# Reshaping a nanobody against a Bacillota ankyrin repeat protein

An aspartate, flanked by two isoleucines in a short loop, was the only charged residue at the center of this site. The target was an ankyrin repeat protein from Bacillota, possibly a single domain of it, and the binder was a 125-residue nanobody. All structures and binding outcomes here were computer predictions, not measurements.

Target sequence: MMFMNDTIKTINHKIQEMSFEDLRLICTKHSIDISDGNLNAILSLIKNNPSTIMFADYHPIIYIQILNKLDDNILNIFKPLIEKDYLMHDIKKLCKIN

Starting nanobody: QVQLVESGGGSVQAGGSLRLSCAASGSTSSILSVGWFRQAPGKEREGVAALYTKFDITYYANSVKGRFTVSLDNAKNTVYLQMNSLKPEDTALYYCAAARRVSDKPLSPENYAYWGQGTQVTVSA

Here is the predicted structure of the unmutated complex.
């Protein structure tokens, strides 16, 4: 139990340290271009509630937030990064201690 | 390398229809976005319609919504633009464009790397 809480704490810390440039690089790696304003909005949604990208049961929360705050086009192109776990995989990889 | 060849342009009276084709060849499996653009004399090139090939999702300029339909035939590597209820202001050189990426601004020409040479559409009153 304690090691599970520490792991979640570590992942949340890495999410909070993720920069705008880090998120842009993840998008570019997956052939996705999102304008700066829209990408900053997505980064804010992620940092406000990291569980929405960490746990599959909570993914619908951030999908609804993207749809309401931005639009369905943004949701359509960003959703696969969350749903297929590409975003979390790259966050863990990008934020690893050398 | 991707090559795009448009066809189907021509002259038509207002209210008429045309179907443009964009045949793609080369490394087409890496194409994620296709767009139709147009340029009238003295005007900047503008996006008309686009689709994301991976998601089967389409976008249209407000001036053509309900009149134009973009579609993809994967077997023929061909994208179509069906243009109905044509108006004189639709007169332009129409271009097909492709990209290896998906953008949240699919009607912006700067997001496209490969371009056809264009096909003329002329709509008379």
């Amino acid at each position: 139990m304690m090691f599970m809480n520490d792991t979640i704490k570590t992942i949340n810390h890495k999410i909070q340290e993720m920069s705008f440039e880090d998120l842009r690089l993840i998008c570019t790696k997956h052939s996705i271009d999102i304008s700066d304003g829209n990408l900053n909005a997505i980064l804010s949604l992620i940092k406000n509630n990291p569980s929405t990208i960490m746990f599959a049961d909570y993914h619908p929360i951030i999908y609804i937030q993207i749809l309401n705050k931005l639009d369905d086009n943004i949701l359509n192109i960003f959703k696969p990064l969350i749903e297929k776990d590409y975003l979390m995989h790259d966050i863990k990889k990008l934020c690893k201690i050398n | 390398q991707v090559q795009l060849v448009e066809s189907g342009g021509g002259s038509v009276q207002a209210g008429g229809s045309l179907r443009l084709s964009c045949a793609a060849s080369g490394s087409t499996s890496s194409i994620l976005s296709v767009g139709w653009f147009r340029q009238a004399p003295g005007k900047e090139r503008e996006g008309v319609a686009a689709l994301y090939t991976k998601f089967d999702i389409t976008y249209y300029a407000n001036s053509v919504k309900g009149r134009f339909t973009v579609s993809l035939d994967n077997a023929k590597n061909t994208v179509y633009l069906q243009m109905n209820s044509l108006k004189p202001e639709d007169t332009a050189l129409y271009y097909c464009a492709a990209a290896r990426r998906v953008s949240d601004k699919p009607l912006s020409p700067e997001n496209y790397a490969y371009w056809g040479q264009g096909t003329q559409v002329t709509v008379s009153a």

Numbering ran sequentially along each chain, without an antibody scheme, and every substitution was in the binder. Initially, the binder's CDR3 loop lay along target residues Ser31 to Ser35, pairing with their backbone around Asp33. Its CDR2 loop met target Asn73, Asn76, Ile77 and Pro80.

## 1. Positions 104 and 106

Together, p.Asp104Tyr and p.Pro106Ser yielded a mutant predicted to grip the target far less firmly than the starting design. In CDR3, Asp104 had hydrogen-bonded to target Ser35 and Asn38, while Pro106 only grazed target Asn73. No reliable pose emerged, and the two effects could not be separated.

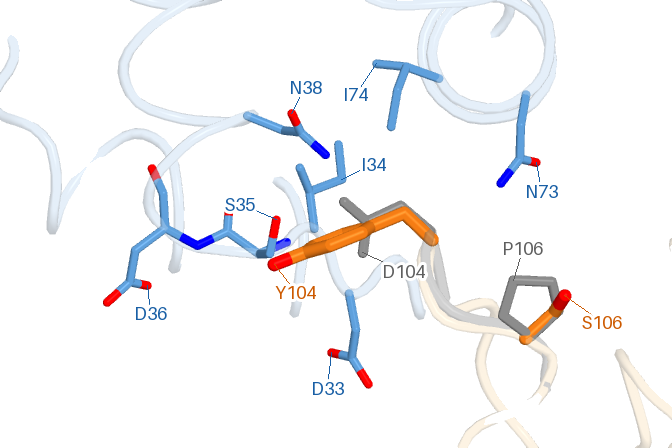
p.Asp104Tyr and p.Pro106Ser are overlaid on the earlier pose near target Ser35, Asn38 and Asn73, with old side chains gray, new ones orange and target residues blue. These views use one predicted model apiece and draw its polar contacts as dashes; the discussion ignores those that don't recur across predictions.

## 2. Positions 55 and 104

Evaluating p.Phe55Ile with p.Asp104Glu suggested far poorer binding. Phe55 in CDR2 had rested against target Pro80. Glutamate kept the charge at 104 but added a carbon, possibly overshooting its hydrogen-bond partners, although the uncertain pose left this unconfirmed.

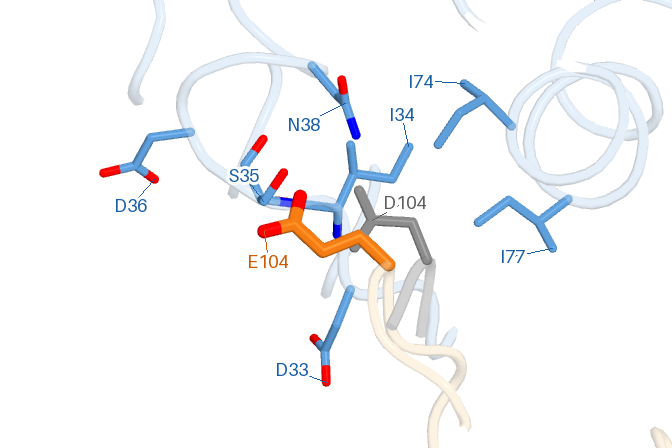
p.Asp104Glu is overlaid on the earlier pose near target Ser35 and Asn38.

## 3. Positions 101 and 105

The mutant carrying p.Arg101Phe and p.Lys105Arg was predicted to bind more tightly, and became the best design so far. Phe101 still lay against target Ser31 and Asp33 but gave up arginine's salt bridge to the latter. Lys105 had brushed target Ser35, whereas Arg105 made no lasting contact. These contacts did not explain the gain.

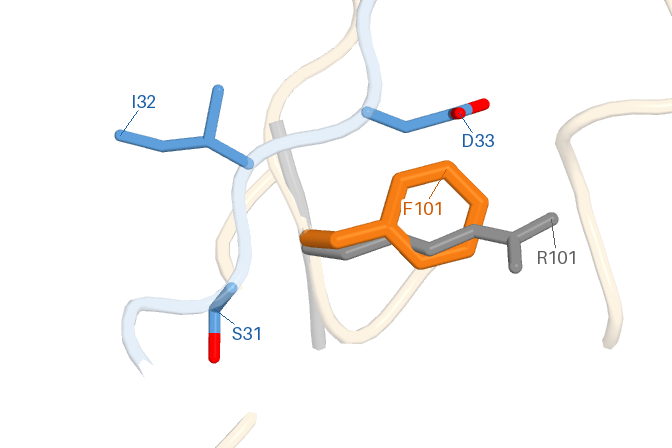
p.Arg101Phe is shown beside target Ser31, Ile32 and Asp33.

## 4. Positions 101 and 102

With p.Phe101Leu and p.Val102Lys in place, predicted binding fell. Leu101 still touched target Ser31 and Asp33. Lys102 preserved the backbone hydrogen bonds to both and lost valine's contact with target Ile32. A charge against hydrophobic target Ile77 may have been costly, as may the loss of the ring at 101.

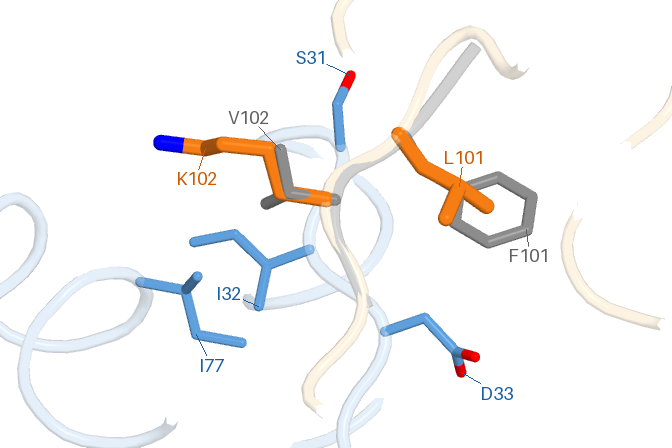
p.Val102Lys and p.Phe101Leu are shown with target Ser31, Ile32, Asp33 and Ile77.

## 5. Positions 102 and 111

Computed affinity after p.Val102Leu and p.Asn111Thr stood above that of the best design so far, and both were carried forward. Leu102 kept the backbone pairing and, like lysine, touched target Ile77 but not Ile32. Thr111 lost asparagine's faint contact with target Asp33. Leucine plausibly suited Ile77, but neither substitution was tested alone.

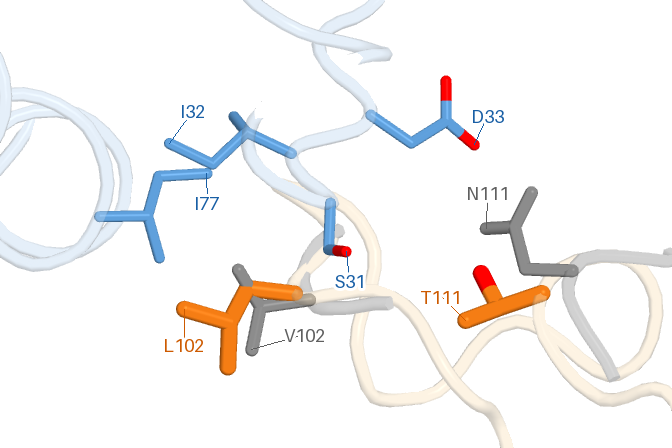
p.Val102Leu and p.Asn111Thr are shown with target Ser31, Ile32, Asp33 and Ile77.

## 6. Positions 104 and 105

Combining p.Asp104Glu and p.Arg105Leu yielded a binder expected to hold far less firmly, with no dependable pose. In the best design so far, Arg105 had come to form a salt bridge with target Asp33 and to lie against Ser35. Leucine could not supply that charge, and glutamate may again have been too long.

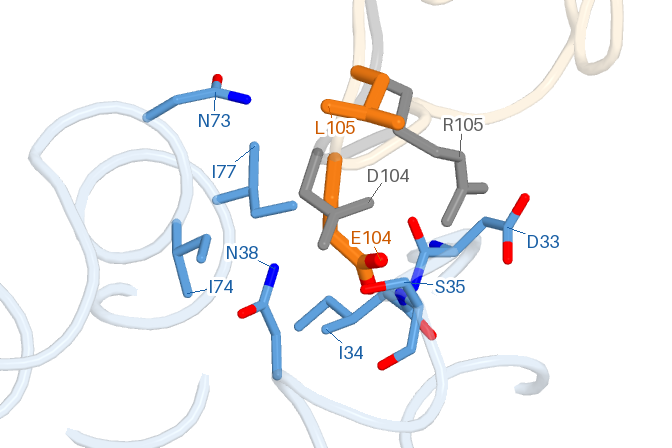
p.Asp104Glu and p.Arg105Leu are overlaid on the earlier pose near target Asp33, Ser35 and Asn38.

## 7. Position 104

Modelling p.Asp104Phe alone suggested far poorer binding and gave no trustworthy pose. Phenylalanine offered bulk but no side-chain hydrogen bonds to target Ser35 or Asn38. This spot therefore appeared to favor a small polar group, despite neighboring target Ile34.

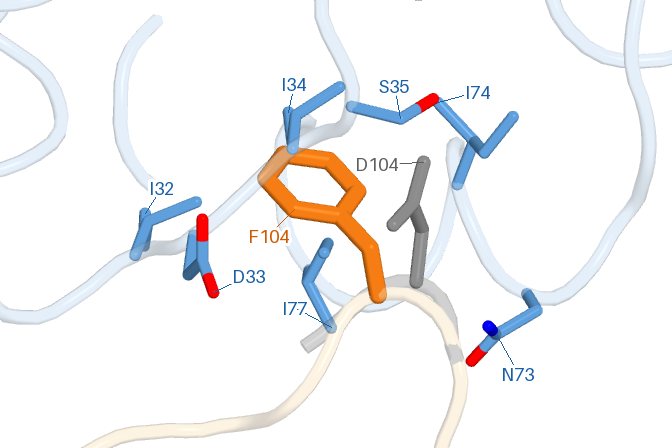
p.Asp104Phe is overlaid on the earlier pose near target Ile34, Ser35 and Ile74.

## 8. Position 105

The p.Arg105Ser mutant was predicted to bind far less tightly than the best design so far, and could not be placed reliably. Short, neutral serine could not replace the salt bridge to target Asp33. Together with the leucine mutant, this pointed to a need for a long, positive side chain.

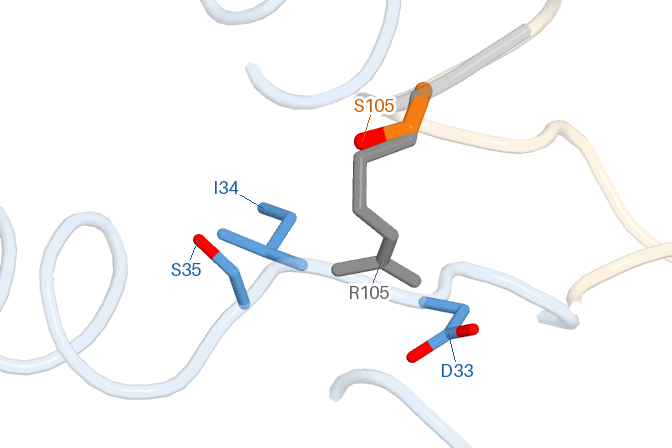
p.Arg105Ser is overlaid on the earlier pose near target Asp33, Ile34 and Ser35.

## 9. Position 99

With p.Ala99Ser in place, predicted binding rose, and the substitution was retained. Neither residue at this CDR3 position made a sustained target contact. The new hydroxyl might have steadied the loop, but the contacts offered no explanation.

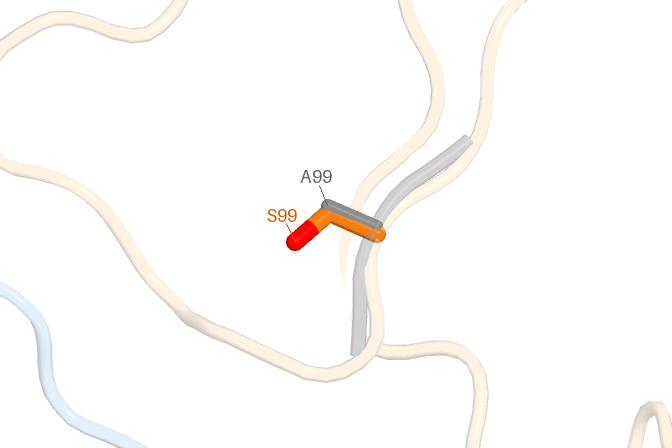
p.Ala99Ser is shown with no target residue near enough to draw.

## 10. Positions 101 and 103

Computed affinity after p.Phe101Leu and p.Ser103Asn stood far below that of the best design so far, and the pose was unresolved. By then, Phe101 spanned target Thr28, Ser31, Ile32 and Asp33, while Ser103 skimmed target Asp33, Asn73 and Ile77. Leucine may have covered less surface, or asparagine may have crowded the loop.

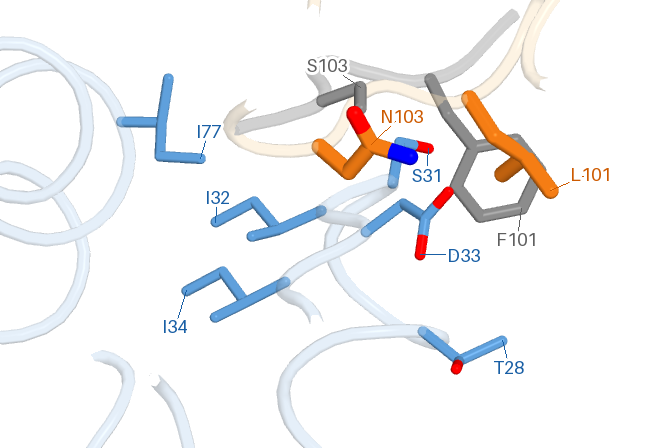
p.Phe101Leu and p.Ser103Asn are overlaid on the earlier pose near target Thr28, Ser31, Asp33 and Ile77.

## 11. Position 59

Introducing p.Tyr59Leu yielded a binder predicted to grip about as firmly, and it was not adopted. In CDR2, Leu59 kept tyrosine's packing against target Asn73 but lost its hydrogen bond. Binder Asp104 also lost a backbone hydrogen bond to Asn73, while binder Tyr52 gained packing there. Those bonds seemed dispensable or compensated.

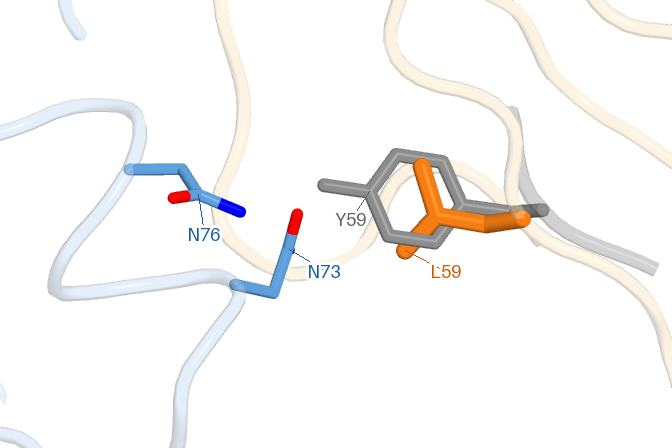
p.Tyr59Leu is shown beside target Asn73 and Asn76.

## 12. Position 57

Assessing p.Ile57Val suggested essentially unchanged binding, so isoleucine stayed. One carbon shorter, valine only just reached target Asn76, against which Ile57 had rested. This CDR2 contact probably contributed little.

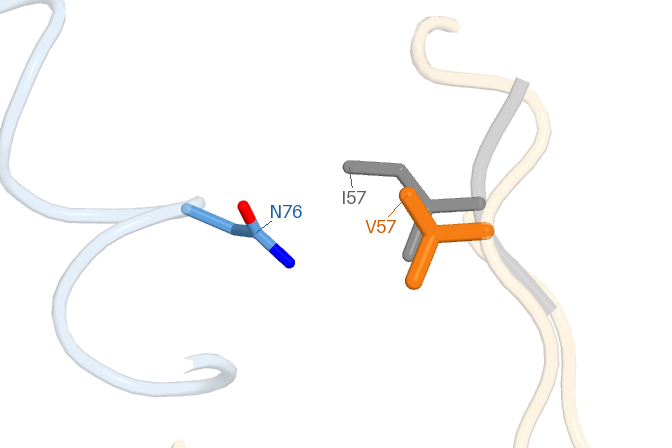
p.Ile57Val is shown beside target Asn76.

## 13. Positions 102 and 106

The mutant with p.Leu102Gly and p.Pro106Arg was predicted to bind far less tightly, without a credible pose. Glycine removed the side chain that had met target Ile77, and arginine replaced a proline at the edge of target Asn73. Either could also have loosened CDR3 and disturbed its backbone pairing.

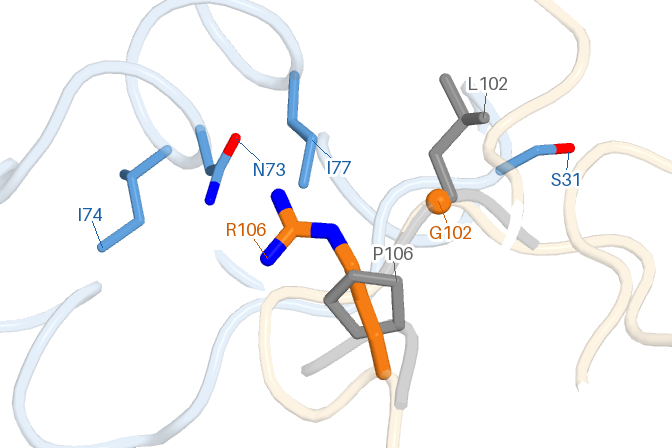
p.Leu102Gly and p.Pro106Arg are shown with target Ser31, Asn73, Ile74 and Ile77.

## 14. Position 101

With p.Phe101Lys in place, modelled binding fell steeply. Lysine kept contact with target Ser31 and Asp33, lost Thr28 and Ile32, and formed no salt bridge. Broad nonpolar coverage apparently mattered more here than a positive charge near Asp33.

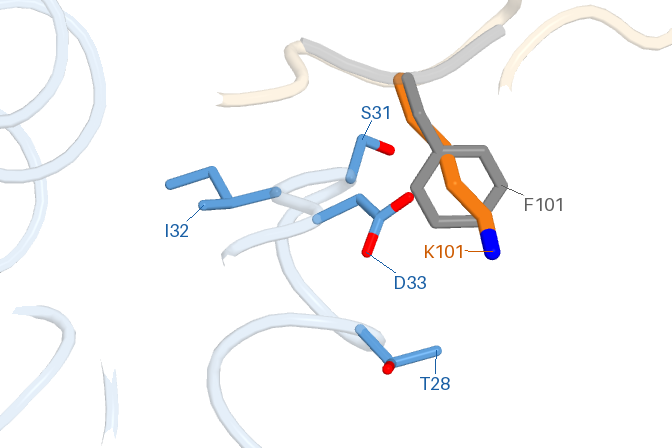
p.Phe101Lys is shown with target Thr28, Ser31, Ile32 and Asp33.

## 15. Positions 101 and 102

Expected affinity after p.Phe101Asn and p.Leu102Gly stood far below that of the best design so far. The pair removed adjacent hydrophobic side chains that had covered target Thr28, Ile32 and Ile77. That loss was a likely cause, though no convincing pose was available to show it.

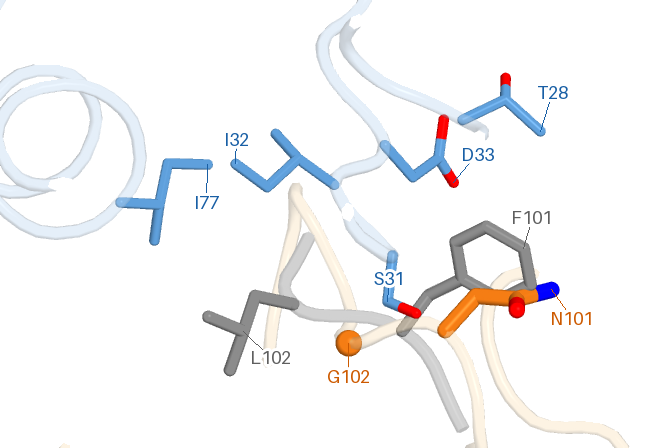
p.Phe101Asn and p.Leu102Gly are overlaid on the earlier pose near target Thr28, Ile32 and Ile77.

## 16. Positions 52 and 55

Pairing p.Tyr52Asn with p.Phe55Asn yielded a binder predicted to grip more firmly, and both were kept. Tyr52 had hydrogen-bonded to target Asn73 and touched Ile77, while Phe55 by then scarcely reached target Pro80. Neither asparagine held a contact, but binder Ser103 gained a backbone hydrogen bond to Asn73. Smaller CDR2 residues may have let CDR3 settle better.

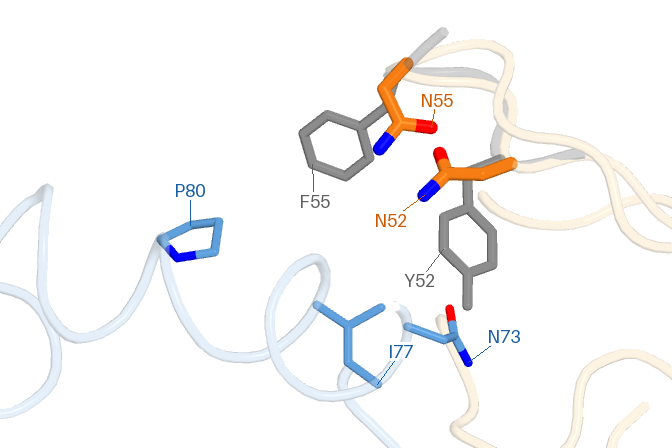
p.Tyr52Asn and p.Phe55Asn are shown with target Asn73, Ile77 and Pro80.

## 17. Position 104

Evaluating p.Asp104Tyr by itself suggested far poorer binding. Tyrosine kept the backbone pairing with target Asp33 and the packing on Ile34, Ser35 and Ile74, but lost the hydrogen bonds to Ser35 and Asn38. Binder Pro106 gained contact with target Asn73, and binder Phe101 lost target Thr28. Packing seemed unable to replace aspartate's polar network.

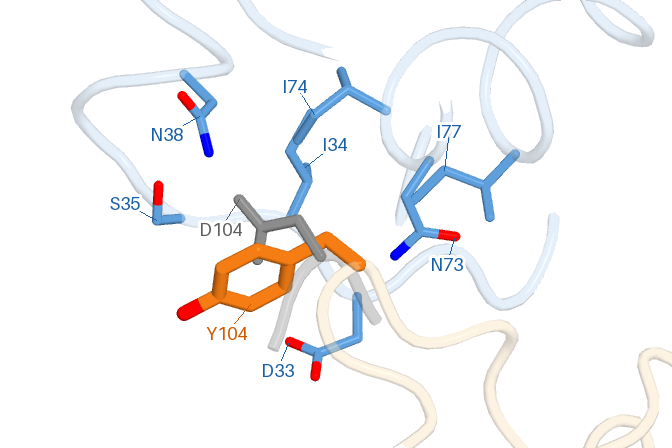
p.Asp104Tyr is shown with target Asp33, Ile34, Ser35, Asn38 and Ile74.

## 18. Position 101

The p.Phe101Trp mutant was predicted to bind less tightly than the best design so far. Tryptophan touched the same target residues, Thr28, Ser31, Ile32 and Asp33, so the contacts did not account for the drop. Its larger ring may have fitted less well.

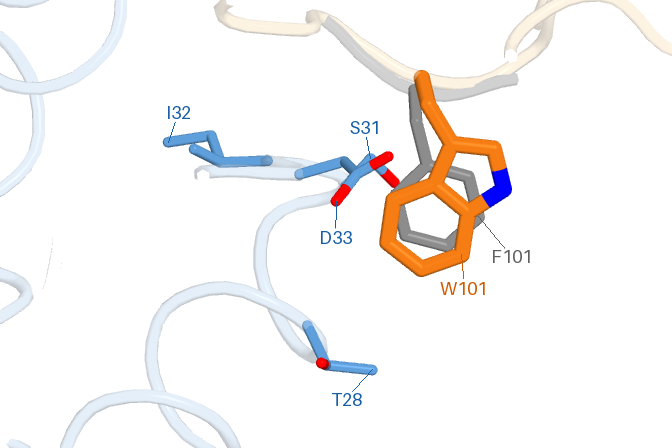
p.Phe101Trp is shown with target Thr28, Ser31, Ile32 and Asp33.

## The resulting design

Mutant 16 was the best overall, with a confidently modelled interface and far better predicted binding than the starting nanobody. It carried p.Tyr52Asn, p.Phe55Asn, p.Ala99Ser, p.Arg101Phe, p.Val102Leu, p.Lys105Arg and p.Asn111Thr.

Final sequence: QVQLVESGGGSVQAGGSLRLSCAASGSTSSILSVGWFRQAPGKEREGVAALNTKNDITYYANSVKGRFTVSLDNAKNTVYLQMNSLKPEDTALYYCAASRFLSDRPLSPETYAYWGQGTQVTVSA

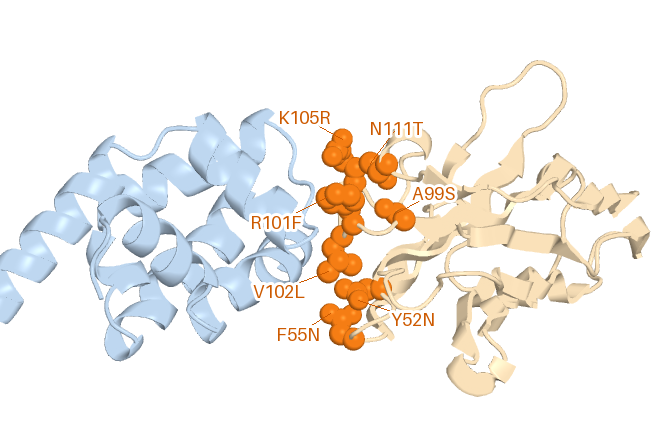
The final complex is shown with the target pale blue, the binder pale orange and side chains that differ from the start as orange spheres.

## What the target wanted

The predictions favored an interface carried by binder positions 101 to 105, with the backbone at 102 and 104 hydrogen-bonded to the target loop at Ser31 and Asp33. They favored phenylalanine at 101, spread across target Thr28 and Ser31 to Asp33, and an aliphatic residue such as leucine at 102, against target Ile77. Serine at 103 bonded through its backbone to target Asn73. Position 104 called for aspartate, facing target Ser35 and Asn38, and 105 for arginine, pairing with target Asp33.

CDR2 appeared more tolerant, accepting valine at 57, leucine at 59 and asparagines at 52 and 55 together. Serine at 99 was favored without touching the target.

The predictions argued against aromatic residues at 104, lysine or tryptophan at 101, and serine at 105. Glutamate at 104, glycine or lysine at 102, and replacements for Pro106 also looked best avoided, although each was tested only alongside another substitution.